The target is bacterial NADH-quinone oxidoreductase subunit C.

Target sequence: MGKLTNEDLVKKISEKYSDQVTLLGEPFGLLTFETGRDQITDLLTWLKNDTSTQFIYLTDITAIHYPELPKPIGVIYHLHSLVNNVRVRIKVFLEDADVHIPTASNIWNGANWMERETYDLFGVIFDGHPDLRRILNVDDMTAFPMRKEFPLEDPNRVDKKDYFFGR

Starting minibinder sequence: SMKEIVIRQLRIAFKNHKEVGEKMISALEEAKDNNELYETLIELRVSHFEAREKYPKEDFKKIKITFVKLINLAERNQ

Co-folded model of the target and the binder:
């Protein structure tokens, strides 16, 4: 089996997409790129299906809320090419006023549930998803209650001043 | 530390499902640094979904929300 280094992957992506896909670095040691919502489907399809890439494994789709950014909703795709022994993260940043992104459910079956969870918690709308409905929020809540922040649970208040996010 | 916070919060979230919770915590304890801790969190969140039918809905939701909170914490403090 072949190997791709992170440097090899940066070169391949840069040659194919130029400035449409931007290197963000290696946060957590994980090679990370940014792209736009209009580019994401093509990039993910190529990463999965091209014989030189073969990112067959979608590890996760999630969202991160960056409340101080002009595009505060980041959708993040975690991919793994077992054949090439390489992982990559792709981020797409969306505005609060337009939280739409194309579905990846036609590329990976596992994207179906990951996108439903992301919609349920963050309100990201995955256009073309076959069954995008709220499943995990109880009893028809009219808003996306977790969009801005997710405080940690502490029923016992063991370390009440040290455990809270960014306090 | 980040590892200590993650483990404490997951132990709370899994209080009614200790066997599964301790298996996941064991994987997190083996992480050598924050990079491995983050990768393990992502993989465990997926494993939690795959075991969805083994939980009452409220327990599953609470555990899932805990994973998402911890992933967001890690991303903000990269």
């Amino acid at each position: 089996m072949g190997k791709l280094t992170n440097e090899d992957l940066v070169k391949k992506i840069s040659e194919k997409y130029s400035d449409q896909v931007t290197l963000l670095g290696e946060p957590f040691g994980l090679l990370t790129f940014e792209t736009g919502r209009d580019q994401i489907t093509d990039l993910l399809t190529w990463l999965k299906n091209d014989t030189s890439t073969q990112f067959i494994y979608l590890t996760d789709i999630t969202a991160i809320h960056y409340p101080e950014l002009p595009k505060p909703i980041g959708v993040i795709y975690h991919l793994h090419s077992l054949v090439n022994n390489v992982r990559v993260r792709i981020k797409v940043f969306l505005e609060d006023a337009d939280v739409h992104i194309p579905t990846a459910s036609n590329i990976w079956n596992g994207a179906n549930w990951m996108e439903r969870e992301t919609y349920d918690l963050f309100g990201v709308i995955f256009d073309g998803h076959p069954d995008l409905r709220r499943i995990l929020n109880v009893d028809d809540m009219t808003a996306f209650p977790m969009r801005k922040e997710f405080p940690l649970e502490d029923p016992n208040r063991v370390d009440k001043k040290d455990y809270f996010f960014g306090r | 530390s980040m590892k200590e916070i993650v483990i404490r919060q997951l132990r709370i979230a899994f209080k009614n499902h200790k066997e599964v919770g301790e298996k996941m915590i064991s994987a997190l304890e083996e992480a050598k640094d924050n990079n491995e801790l983050y990768e393990t969190l992502i993989e465990l969140r997926v494993s939690h979904f795959e075991a969805r039918e083994k939980y009452p809905k409220e327990d599953f939701k609470k555990i899932k929300i805990t994973f998402v909170k911890l992933i967001n914490l890690a991303e903000r403090n990269q």

All structures and changes in binding described here come from computation, not from laboratory measurement.

## Step 1: R45A

With the swap R45A, the binder is predicted to bind worse. In the starting design, R45 on helix 3 forms salt bridges with the target's D60 and E117. Alanine has neither the reach nor the charge to pair with these acids, which probably explains why the variant cannot be placed reliably on the target. R45 stays.

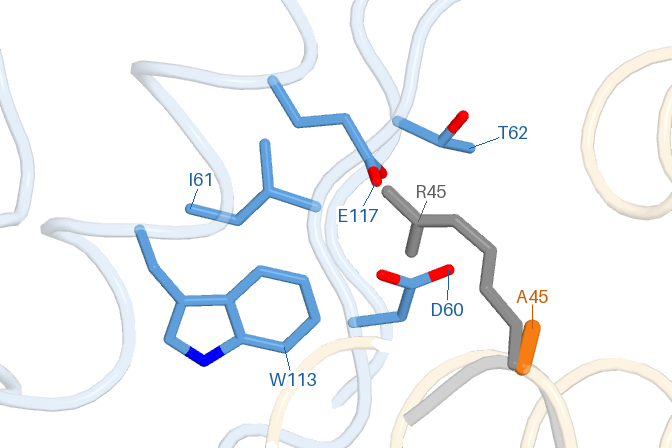
R45A laid onto the earlier pose, with the old side chain gray, the new one orange and target residues, including D60 and E117, blue. Each close-up shows one of several predicted models, with close polar atoms joined by dashes; some don't hold up in repeat predictions, and the text doesn't count them.

## Step 2: K62R

The swap K62R has a large positive predicted effect. Neither lysine nor arginine at this helix 4 position keeps a steady contact with the target, so the contacts do not explain the gain. The variant becomes the best design so far.

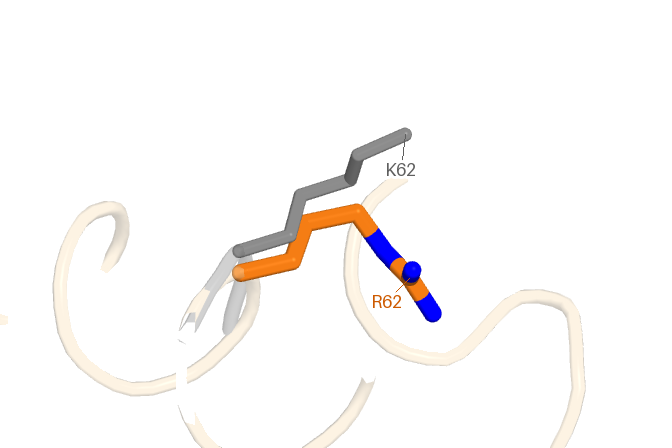
K62R, with no target residue near enough to be drawn.

## Step 3: F49K and E50K

When F49K and E50K are added on helix 3, the modelled interface improves greatly. F49 lay against the target's W113, whereas K49 forms a salt bridge with the target's D60. Position 50 goes from no lasting contact to grazing the target's Y57. Extra positive charge plausibly suits this acidic neighbourhood, although the two contributions cannot be separated. Both swaps are carried forward.

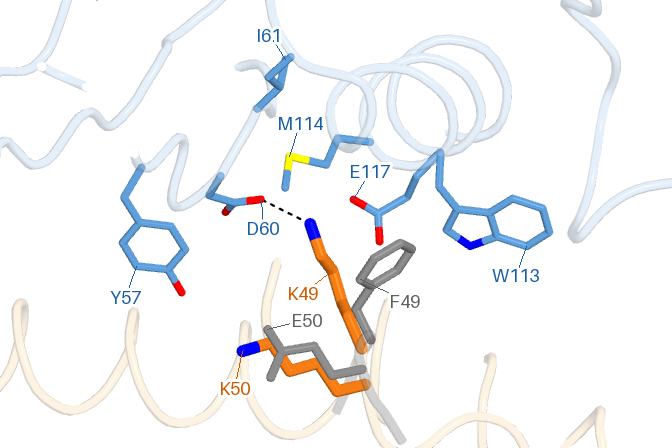
F49K and E50K near target residues Y57, D60 and W113.

## Step 4: I42V and R45D

Combining I42V with R45D gives a design predicted to bind far worse than the best so far. Beforehand, I42 rests on the target's H78, and R45 pairs with its D60 and E117; afterwards, no dependable bound arrangement emerges. Aspartate would put a negative charge beside those acids, and the shorter valine may loosen the packing. Both swaps are dropped.

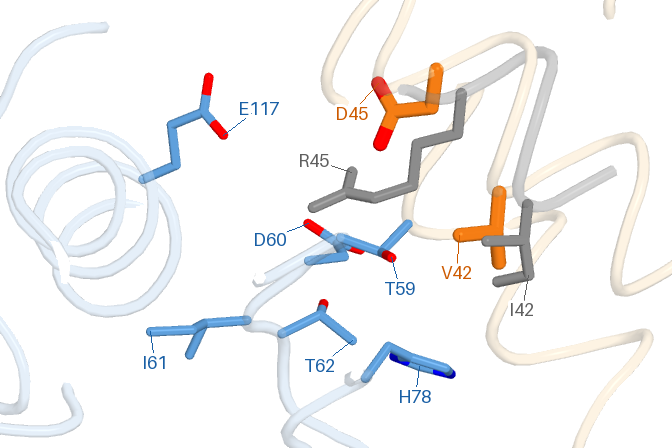
I42V and R45D with target residues D60, H78 and E117.

## Step 5: K69I and E75K

The predicted effect of K69I with E75K is strongly negative. On helix 4, K69 normally lies along the target's M146, F150 and L152 and hydrogen bonds to the backbone of its P151. E75 touches the target's I64 and forms salt bridges with its R89 and K91. The variant's placement is uncertain, but isoleucine's side chain cannot donate a hydrogen bond, and lysine at 75 would face like charges. Either could account for the loss, and neither is kept.

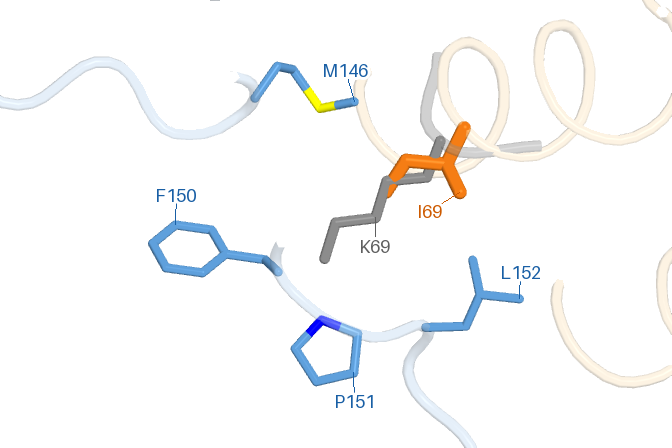
K69I laid onto the earlier pose, beside target residues M146, F150, P151 and L152.

## Step 6: K50M and V68L

With K50M and V68L, the modelled interface deteriorates. M50 gives up the faint contact with the target's Y57. On helix 4, V68 nestles against the target's L121, F122 and M146, while L68 retains only M146. Compact valine may fit this hydrophobic patch better, though losing the charge at 50 could also matter. K50 and V68 remain.

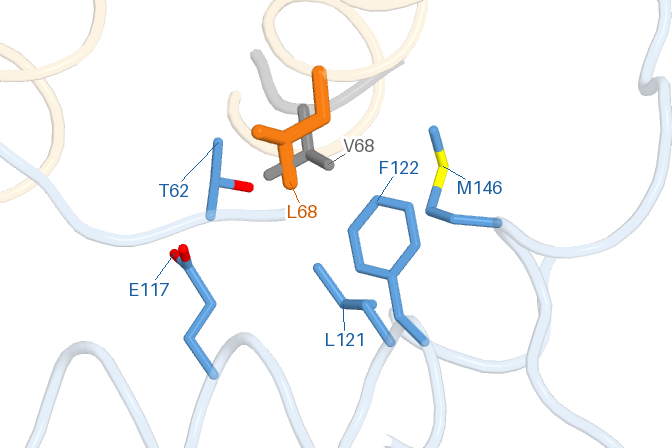
V68L beside target residues L121, F122 and M146.

## Step 7: N35D and K49Y

A variant carrying N35D and K49Y is predicted to bind much worse. Position 35, on helix 3, still leans on the target's F28. Y49 trades the salt bridge to the target's D60 for packing against its W113, as the original phenylalanine did. New contacts from binder I42 to target D60 and binder F60 to target L136 do not compensate. The result fits a preference for positive charge at 49, but N35D may share the blame. Neither swap is retained.

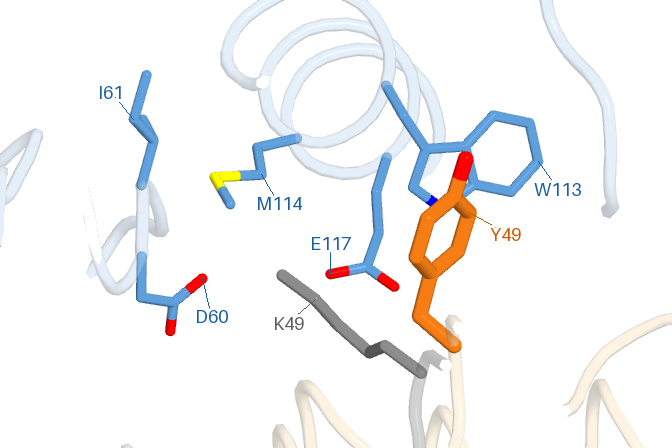
K49Y with target residues D60, W113 and E117.

## Step 8: N35D and Y38F

Pairing N35D with Y38F makes the modelled interface deteriorate sharply. Y38, on helix 3, sits against the target's F28, L30 and H78 and hydrogen bonds to its R89. Phenylalanine lacks the hydroxyl and keeps only the F28 and L30 contacts. The binder shifts, and its A74 leaves the target's F28, although D35 stays there. The hydroxyl may help set the binder's position, but its role is not isolated from N35D. The pair is discarded.

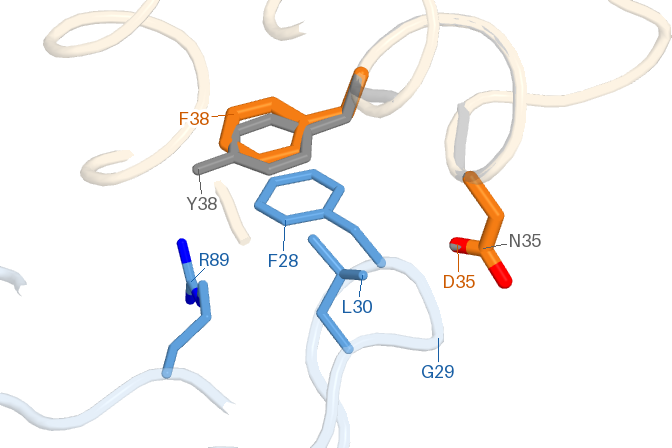
Y38F and N35D near target residues F28, L30 and R89, with the old binder laid onto the new pose.

## Step 9: N35L

On its own, N35L has a large negative predicted effect. Leucine still meets the target's F28, but contacts change elsewhere. Binder N72 loses its hydrogen bond to the target's H65 backbone, and binder A74 loses F28. Meanwhile, binder N34, Y38 and K49 gain interactions with target F28, H78 and E117, respectively. Small, neutral, polar asparagine seems to support a better overall seating, even beside an aromatic ring, and it stays.

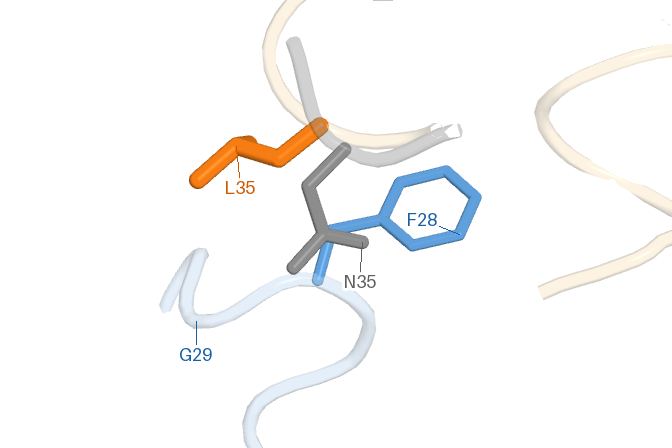
N35L beside target residues F28 and G29.

## Step 10: K61H

The swap K61H leaves predicted binding about the same. Both side chains rest against the target's L136 from helix 4, suggesting that this contact does not need lysine's charge. A salt bridge appears between binder K69 and target E153 without an overall gain, so K61 is kept.

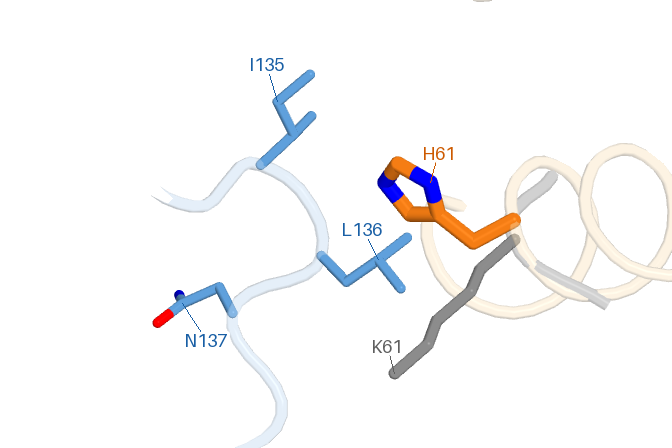
K61H with target residues I135, L136 and N137.

## Step 11: N35M and R76Y

After N35M and R76Y, the design is predicted to bind far worse. M35 keeps the contact with the target's F28. On helix 4, R76 hydrogen bonds to the target's H65 backbone, whereas Y76 bonds to the target's E68 instead. As with N35L, binder N72 loses its bond to H65 and binder A74 leaves F28, while binder K49 gains a salt bridge to target E117. The resemblance suggests that position 35 contributes, though losing R76 may add to the cost. Both swaps are set aside.

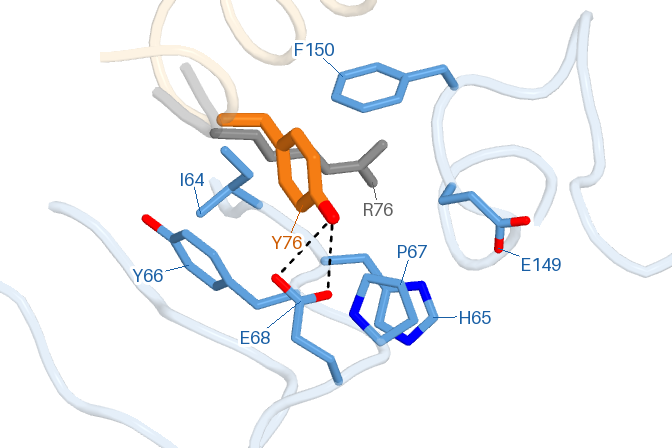
R76Y near target residues H65, E68 and E149.

## Step 12: R8S and V46E

The modelled interface deteriorates markedly with R8S and V46E. On helix 1, R8 has no steady partner, and S8 only brushes the target's P155. On helix 3, V46 lightly touches the target's Y57, T59 and D60, and glutamate brings a negative charge close to D60. Repulsion is the likelier cause, and a new hydrogen bond from binder N35 to the target's F28 backbone does not offset the loss. The best design so far is unchanged.

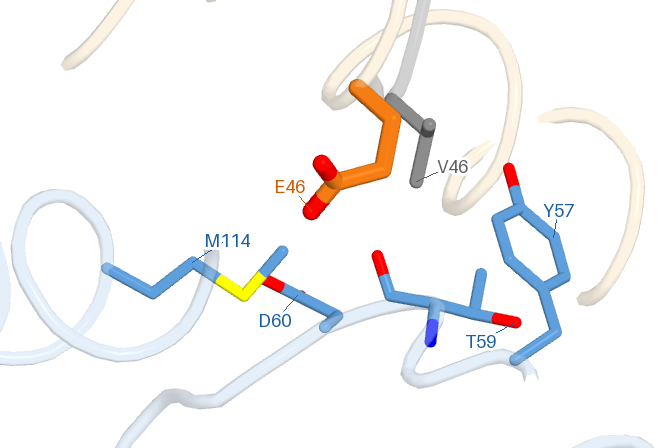
V46E beside target residues Y57, T59 and D60.

## Step 13: Y38W and R45Q

Together, Y38W and R45Q have a strongly negative predicted effect. W38 lies against the target's F28, L30 and R89, but lacks tyrosine's hydrogen bond to R89 and contact with H78. Q45 offers a hydrogen bond to the target's D60 in place of salt bridges to D60 and E117. Binder K49 picks up E117, yet binder I42, K64 and V68 each lose some packing. Both the bulkier ring and the missing charge may hurt, and neither swap is kept.

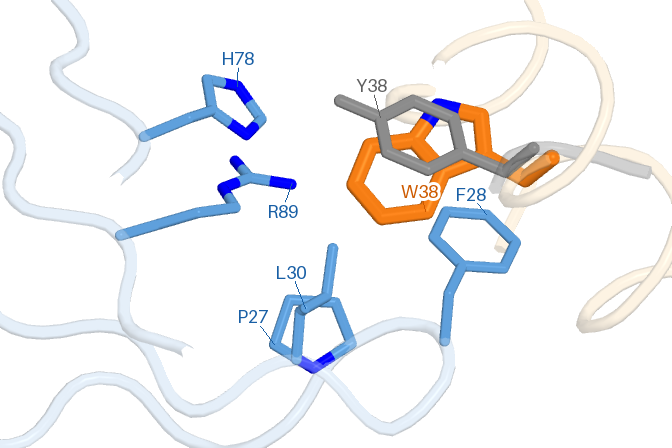
Y38W among target residues F28, L30, H78 and R89.

## Step 14: I5W and E75A

With I5W and E75A, the binder is predicted to bind much worse. On helix 1, W5 reaches the target's Y163, where I5 had no steady contact. A75 still touches the target's I64 but cannot pair with its R89 and K91. The binder shifts, its Y38 leaving target F28 and L30 and its A74 leaving F28. Alongside step 5, this suggests that E75 is an anchor, although the tryptophan could also disturb the pose. The variant is dropped.

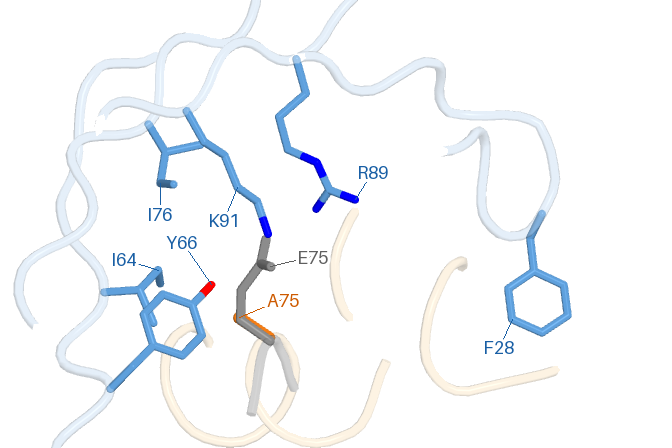
E75A with target residues I64, R89 and K91.

## Step 15: K61L

The predicted effect of K61L is essentially neutral. Leucine contacts the target's L136 just as lysine and histidine do, so this position appears to accept varied packing surfaces. K61 again stays.

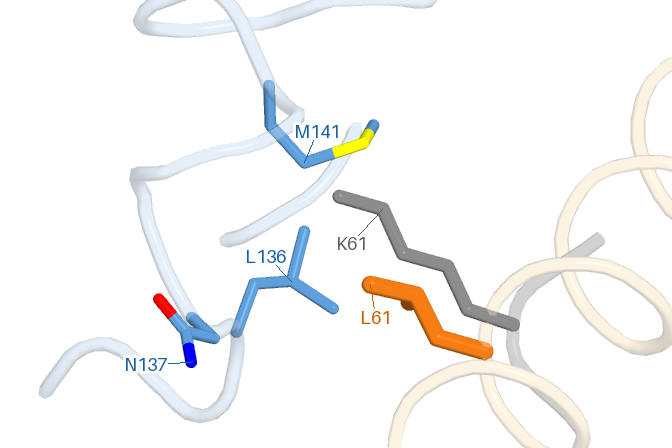
K61L near target residues L136, N137 and M141.

## Step 16: E39L and K49R

When E39L and K49R are introduced on helix 3, the modelled interface improves. E39 touched the target's L30 and formed a salt bridge with its R87; L39 simply packs against R87. R49 preserves the salt bridge to the target's D60. Arginine's broad charged group may suit that acid better, or leucine may usefully cover the hydrocarbon part of R87, but neither swap is tested alone. Both are kept.

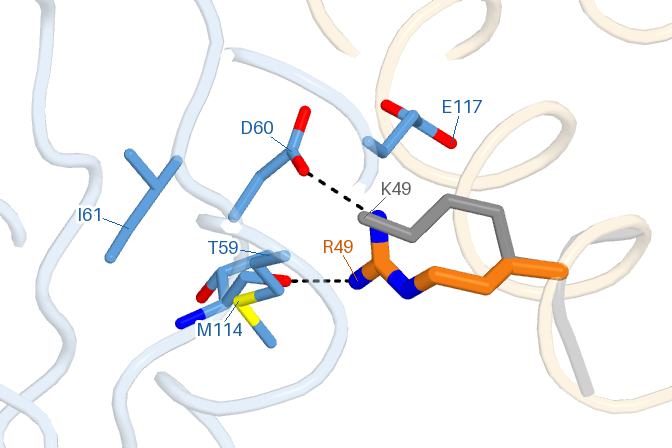
K49R beside target residues D60, M114 and E117.

## What the target wants

The best design overall comes from step 16. It differs from the start by E39L, F49R, E50K and K62R, has a confidently modelled interface and is predicted to bind far better.

Final sequence: SMKEIVIRQLRIAFKNHKEVGEKMISALEEAKDNNELYLTLIELRVSHRKAREKYPKEDFKRIKITFVKLINLAERNQ

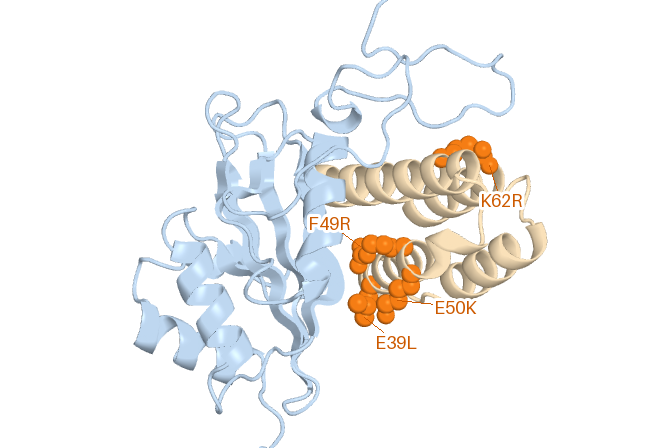
The final complex, with the target pale blue, the binder pale orange and side chains that differ from the start as orange spheres.

The predictions favor a binder whose helices 3 and 4 match the target's charged patches. The target's acidic D60 and E117 are met by binder R45, K64 and a positive residue at 49. Its basic R89 and K91 pair with binder E75, and its R87 with binder E43. Around these pairs, the favored design uses N35 and Y38 against the target's F28 loop, V68 on its L121, F122 and M146, and K69, N72 and R76 for hydrogen bonds to its backbone. Arginine is favored at binder position 62 for reasons the contacts leave open, while position 61 tolerates histidine or leucine.

On the binder, the predictions argue against removing the charge at 45 or replacing N35. With less certainty, because the swaps come in pairs, they also disfavor an acid at 46, an aromatic ring at 49, a larger residue at 68, losing the acid at 75, and replacing Y38, K69 or R76.